# Mutating a minibinder against a viral A-type inclusion protein

The target was the viral A-type inclusion protein from Phnomibacter, possibly just one domain of it.

Target sequence: MKTTVWALLALLSLAACKSNPKETSNTETSTAAAIPATLEDSMYKLVIAMHDEAMPKMNQLKGLQKTAQQQIDSLKATKNKANEMLMIRLEKVKLQLAAAEKGMDDWMAQFEPDPQQPTSEERGAYFKDQYEKAKVMRDNIFISLDSAAAIIR

Starting binder: SEEDEEEIAAIRAMIAELRRRLAAAEAAGDEAGMRRVFEELQEVLERHKEFAENIEPNEEVEDVGDEAAMLLYEIFHAYLQARLRRRQQ

All structures and binding outcomes here were computed, not measured.

## R86P

The binder's Arg86, in its third helix, only grazed the target's Ser19. With R86P, the binder was expected to bind less tightly. Proline made no lasting contact, and the neighbouring Arg87 lost its salt bridge to the target's Glu40. Proline lacks a backbone hydrogen to donate, so it may have disturbed the helix end. The starting design remained the running best.

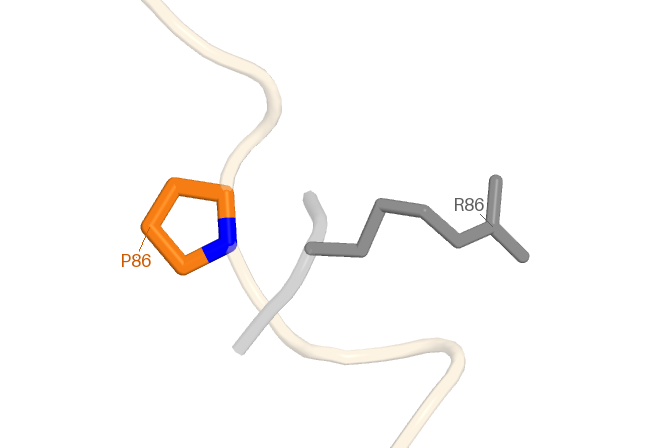
R86P, with the old binder overlaid on the new pose and no target residue near enough to draw; close-ups show old side chains in gray, new ones in orange and target residues in blue. Throughout, dashed lines are the polar contacts of just the one model drawn; the text follows the consensus of the predictions, so the two can differ.

## Y73R

Tyr73, midway along the binder's third helix, lay against the target's Met55, Met58, Met104 and Met108 and hydrogen-bonded to Asp105. Y73R was predicted to improve binding and became the running best.

Arginine stayed against Met55, Met58 and Met108 while forming salt bridges to Glu101 and Asp105. It probably suited this greasy patch with an acidic rim by offering both a hydrocarbon stem and a positive tip. The binder also repositioned, and its Arg35 paired with the target's Glu112 and Asp114.

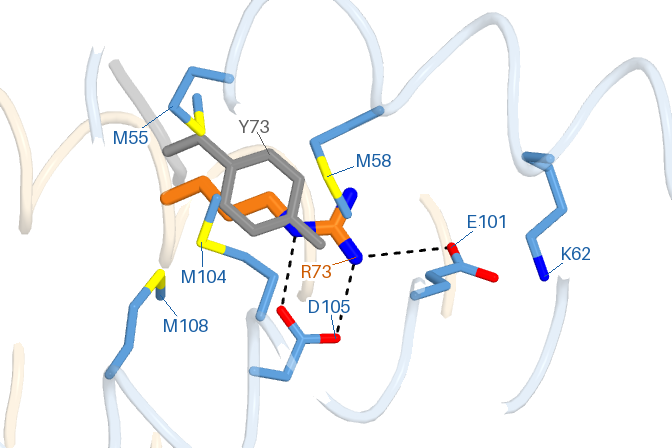
Y73R beside the target's Met55, Met58, Met108, Glu101 and Asp105.

## E43R

Glu43, in the binder's second helix, had no consistent contact with the target. The prediction for E43R was essentially unchanged binding, and it was not kept. Arginine stayed clear of the target too, which may explain why reversing the charge mattered so little.

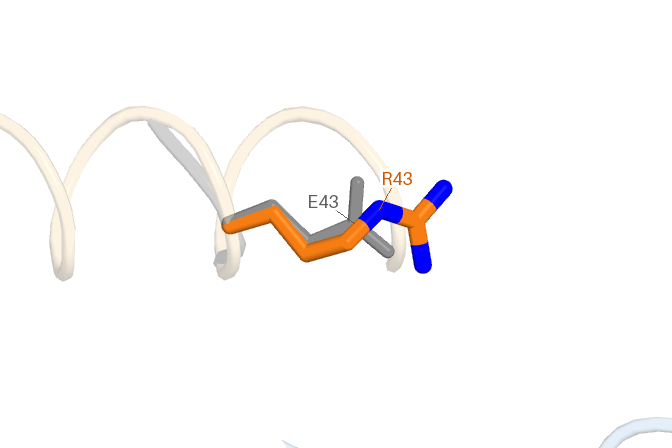
E43R, with the old binder overlaid on the new pose and no target residue in range.

## Q42F + A69Y + Y79T

The binder's Gln42 and Ala69 just brushed the target's Ala109 and Asp105, respectively, while Tyr79 rested on Pro113 and hydrogen-bonded to Asp114. This candidate was predicted to bind far less avidly than the running best and was dropped.

It docked differently, with Phe42 against the target's Met108 and Ala109, and Tyr69 against Met55 and Met58. Thr79 still reached Pro113 but lacked the bond to Asp114. The added bulk or the lost bond could have been responsible, but no mutation was tried alone.

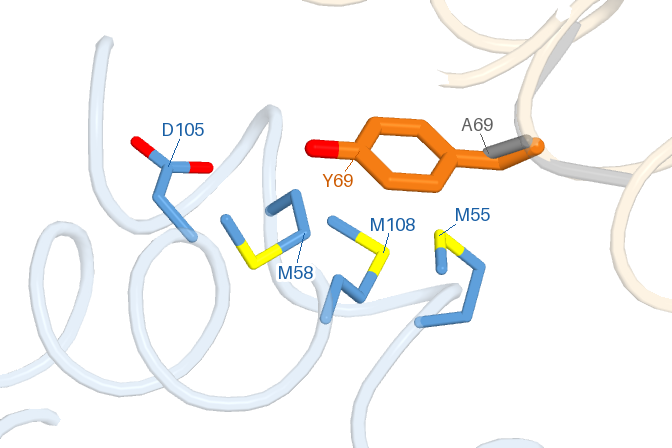
A69Y near the target's Met55, Met58, Asp105 and Met108, with the old binder overlaid on the new pose.

## F76L

The binder's Phe76 nestled among the target's His51, Trp107, Met108 and Phe111. With F76L, expected binding fell sharply, so phenylalanine stayed. Leucine kept the other partners but no longer reached Trp107, and the binder's Asp66 lost its salt bridge to the target's Lys66. This largely aromatic pocket seemed to need a broad, flat ring to fill it.

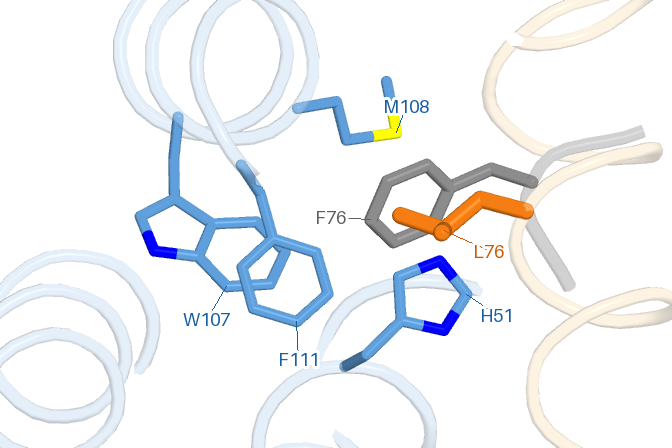
F76L among the target's His51, Trp107, Met108 and Phe111.

## L80I

One turn further along, the binder's Leu80 touched the target's Tyr44, Ile48, Phe111 and Pro113, with a backbone hydrogen bond to Tyr44. L80I came out as a probable improvement and joined Y73R in the running best.

Isoleucine touched only Ile48 and Pro113. The binder settled into a new position, where its Leu72 met the target's Asp105 and its Gln42 hydrogen-bonded to the backbone of Ala109. A side chain that branches nearer the backbone may have allowed a better overall fit despite touching less itself.

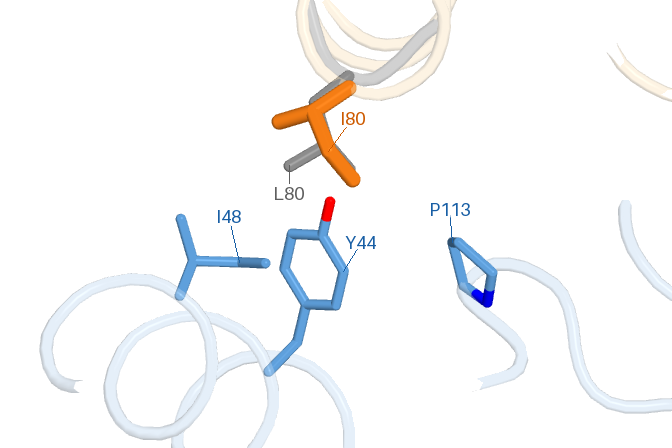
L80I near the target's Tyr44, Ile48 and Pro113, with the old binder overlaid on the new pose.

## K49M + L71K + H77F

None of the binder's Lys49, Leu71 and His77 held a steady contact in the running best. Together, these mutations were predicted to reduce binding and were set aside. Phe77 reached the target's His51, while Met49 and Lys71 stayed out of contact. The binder moved, and its Leu72 left the target's Asp105 and Ala109. This candidate alone could not show which mutation mattered.

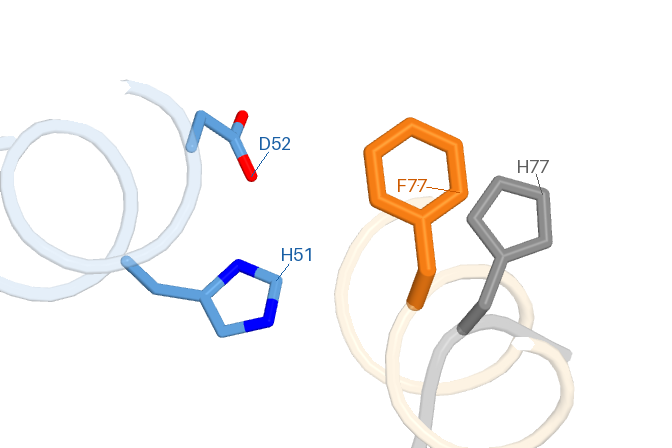
H77F beside the target's His51 and Asp52.

## R73Y + I80L + R83K

The binder's Arg73 bridged to the target's Glu101 and Asp105, and Ile80 touched Ile48 and Pro113. Arg83 lay against Tyr44, hydrogen-bonded to the Pro113 backbone and paired with Asp114. The model had this variant binding less avidly than the running best, which stood.

Tyr73 had a hydrogen bond in place of the salt bridges, and Leu80 regained its wider contacts. Lys83 kept the Asp114 pairing but lost the backbone bond. Undoing both earlier gains could explain the result, leaving lysine's share unknown.

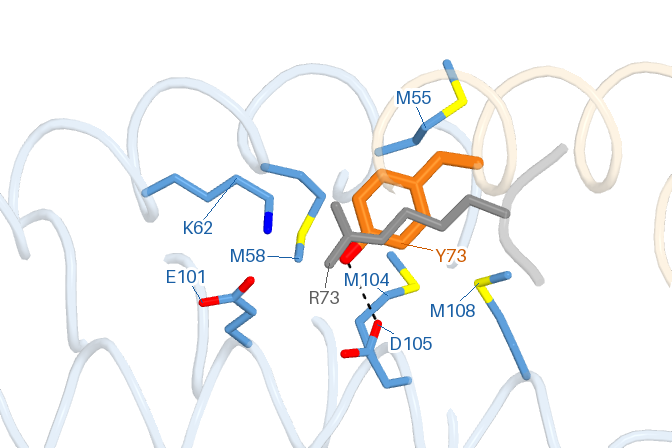
R73Y beside the target's Met55, Met58, Met104, Met108, Glu101 and Asp105.

## H77F

The binder's His77 had hydrogen-bonded to the target's Asp52 in the starting design, but had no regular partner in the running best. With H77F alone, the binder was expected to bind much less tightly, and histidine was retained.

Phenylalanine found no steady partner either, and the binder shifted. The contacts did not explain the loss. It was larger than when K49M and L71K came along, so these effects did not simply add up.

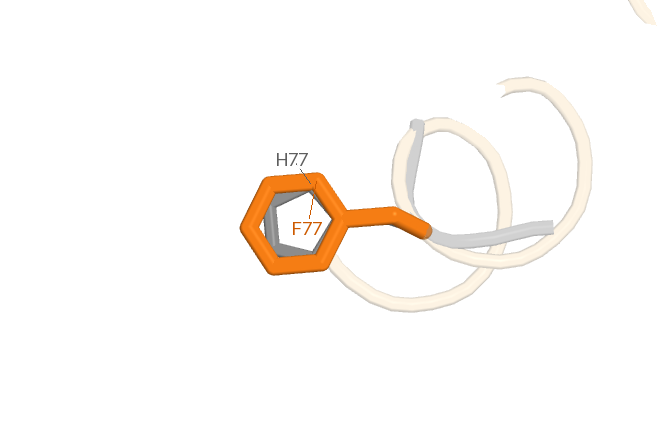
H77F, with the old binder overlaid on the new pose and no target residue close enough to show.

## A52R

Ala52, in the binder's second helix, made no lasting contact with the target. A52R was scored as a probably neutral change and was not adopted. Arginine also stayed out of contact, suggesting that the position had room for a long, charged side chain but offered it no partner.

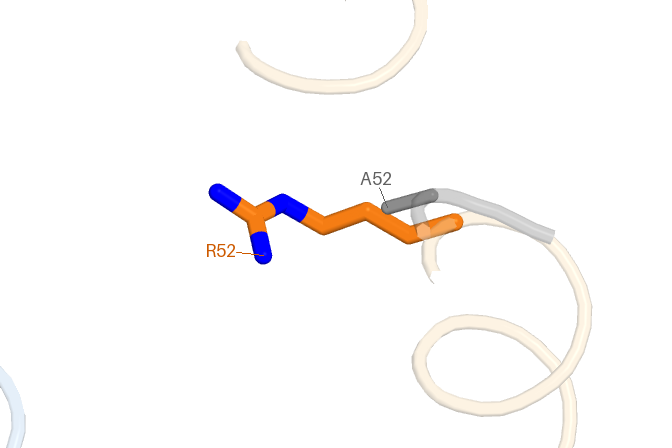
A52R, with no target residue nearby.

## L71K

The binder's Leu71 sat in the third helix without engaging the target. The prediction for L71K on its own was weaker binding, and leucine stayed. Lysine made no contact, but the binder moved, losing the Leu72 contacts with the target's Asp105 and Ala109 and the Gln42 hydrogen bond. Leu71 may have supported the binder's own helical packing, a job poorly suited to a charged residue.

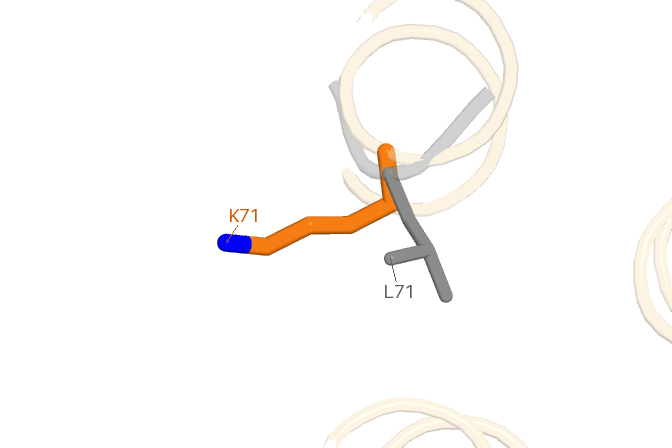
L71K, with the old binder overlaid on the new pose and no target residue in range.

## E31Q + L72Y + R73Y

The binder's Glu31 sat near the like-charged Asp114 of the target. Leu72 touched Asp105, Met108 and Ala109, and Arg73 paired with Glu101 and Asp105. This candidate was predicted to bind far less avidly than the running best and went no further.

Gln31 avoided the repulsion, and Tyr72 hydrogen-bonded to the target's Asp105 backbone. Tyr73 kept the methionine contacts without the salt bridges, and the binder's Tyr79 lost its bond to Asp114. Losing arginine plausibly contributed, though the mutations were not separated.

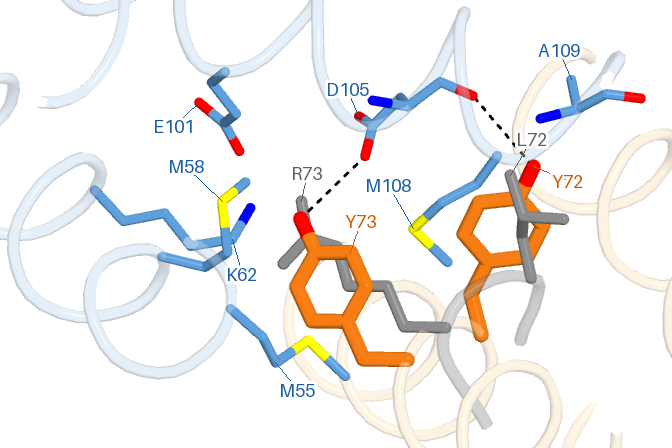
R73Y and L72Y near the target's Met55, Met58, Glu101, Asp105, Met108 and Ala109.

## A24E + L71Y + I80T

The binder's Ala24, in the first helix, and Leu71 had no regular target partners, while Ile80 touched the target's Ile48 and Pro113. With these mutations, the binder was expected to bind about as tightly, so the running best was unchanged.

Glu24 and Tyr71 stayed out of contact. Thr80 kept Ile48 and made a backbone hydrogen bond to Tyr44, while the binder's His77 regained its bond to the target's Asp52. Threonine branches like isoleucine, which might explain the tolerance, though opposing effects could also have cancelled.

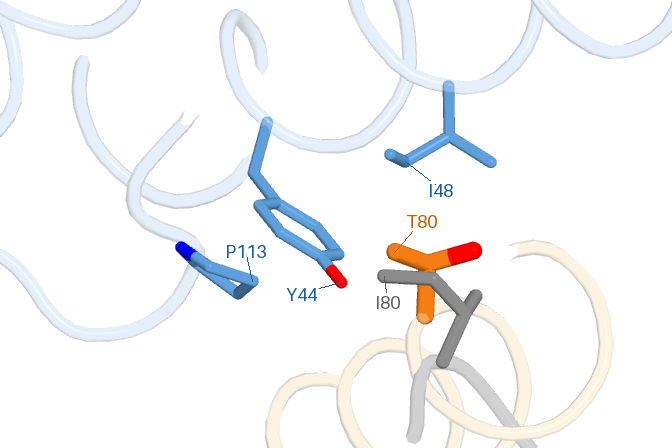
I80T near the target's Tyr44, Ile48 and Pro113.

## A23R + E50R + A52R

Ala23 in the binder's first helix, and Glu50 and Ala52 in its second, all lacked steady target contacts. The trio was computed to be a probable improvement and was carried forward as the running best.

None of the arginines engaged the target, and the binder's Gln42 lost its hydrogen bond, so contacts did not explain the gain. Making an acidic binder less negative may have helped it approach an acidic patch. A52R alone had been neutral, which pointed to the other mutations or to the combination.

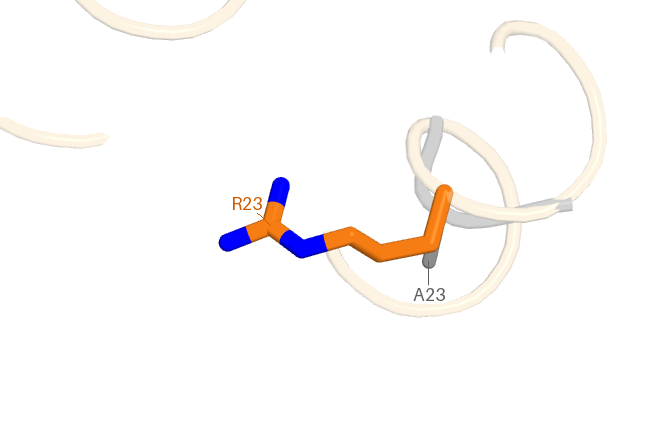
A23R, with no target residue close enough to draw.

## E31I + D66Y + R73Y

The binder's Glu31 lay near the target's Asp114, and Asp66 paired with Lys62 while sitting close to the like-charged Glu101. Arg73 still spanned the methionine patch and its acidic rim. The predicted call was a large loss of binding, and the candidate was discarded.

The model could not place this binder reliably, so no new contacts could be read. Removing the charges behind the salt bridges at 66 and 73 may have outweighed any relief from repulsion.

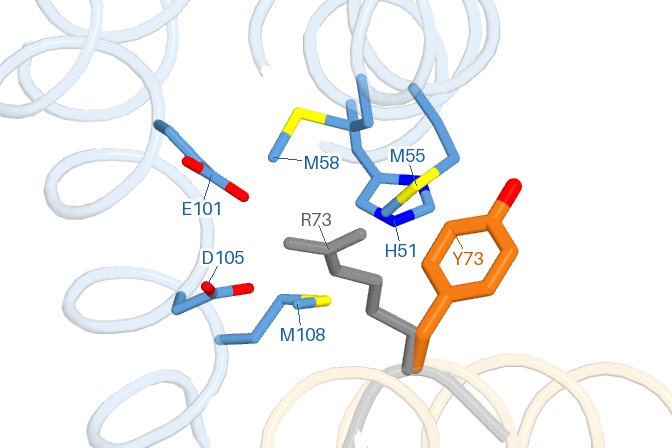
R73Y near the target's Met55, Met58, Glu101, Asp105 and Met108, with the variant overlaid on the earlier design's pose.

## K49M

Lys49, in the binder's second helix, had no consistent target partner. The K49M variant was predicted to bind much less avidly than the running best, so lysine stayed. Methionine made no contact either, although the binder shifted. The loss of a positive charge might have mattered, but the contacts offered no explanation.

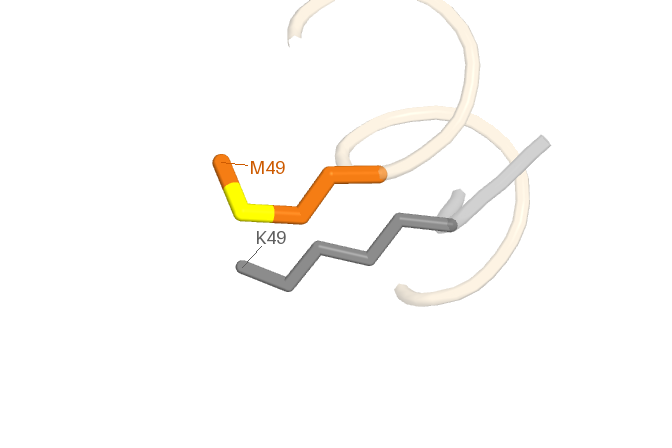
K49M, with no target residue in range.

## E60D

The binder's Glu60, early in the third helix, did not engage the target. With E60D, the binder was expected to bind less tightly, and the mutation was not kept. Aspartate also stayed out of contact, while the binder's placement changed. The charge was the same, so aspartate's shorter reach or lower helix propensity may have been the cause.

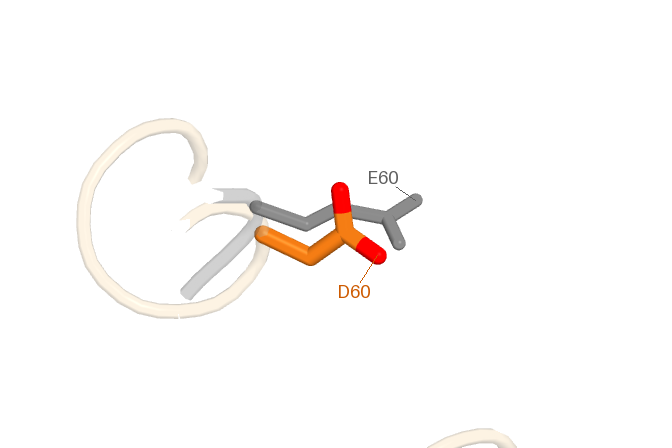
E60D, with no target residue nearby.

## H77F

The binder's His77 still lacked a steady partner in the arginine-enriched running best. On this background, H77F was probably a much worse binder by the model's estimate, and was rejected.

Phenylalanine touched the target's His51, but the binder's Tyr79 lost its hydrogen bond to Asp114 and Ile80 came off Pro113. Every candidate with Phe77 had fared worse, whether or not the ring found a partner, suggesting that this spot preferred a smaller, polar side chain.

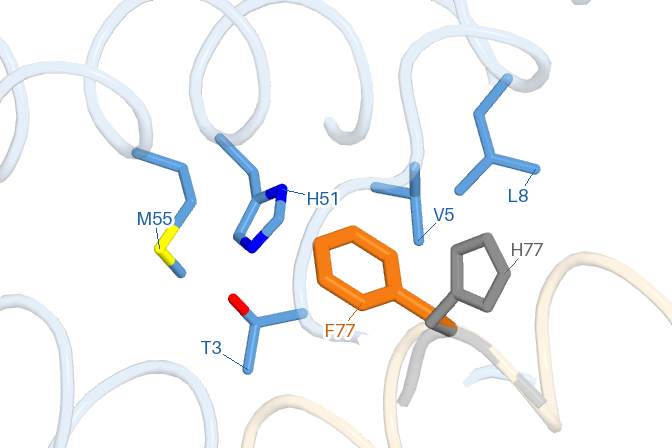
H77F near the target's His51, Met55, Thr3, Val5 and Leu8, with the old binder overlaid on the new pose.

## The overall best design

The best design carried A23R + E50R + A52R + Y73R + L80I. It was predicted to bind far better than the starting design, with a confidently modelled interface.

Final binder: SEEDEEEIAAIRAMIAELRRRLRAAEAAGDEAGMRRVFEELQEVLERHKRFRENIEPNEEVEDVGDEAAMLLREIFHAYIQARLRRRQQ

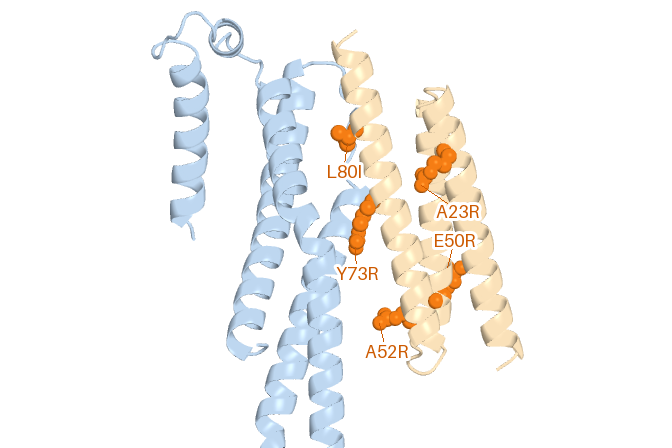
The final complex, with the target in pale blue, the binder in pale orange and the side chains that differ from the start as orange spheres.

## What this target wants from a binder

The predictions favored an interface carried mainly by the binder's third helix. Position 73 did best with arginine, its stem against the target's Met55, Met58 and Met108 and its tip paired with Glu101 and Asp105. Position 76 needed the phenylalanine ring among the target's His51, Trp107, Met108 and Phe111. At 80, beside the target's Pro113, isoleucine was preferred to leucine.

Charged and polar contacts surrounded this core. The binder's Tyr79, Arg83 and Arg86 converged on the target's Asp114, while Arg35 paired with Glu112, Arg87 with Asp41, and Asp66 with Lys62. The predictions also favored a set of added arginines away from the interface, though the reason was uncertain.

They argued against proline at binder position 86, leucine at 76, a return to tyrosine at 73 and phenylalanine at 77. They also favored leaving the binder's Lys49 and Glu60 alone and keeping lysine out of position 71, since even residues without target contacts could change predicted binding.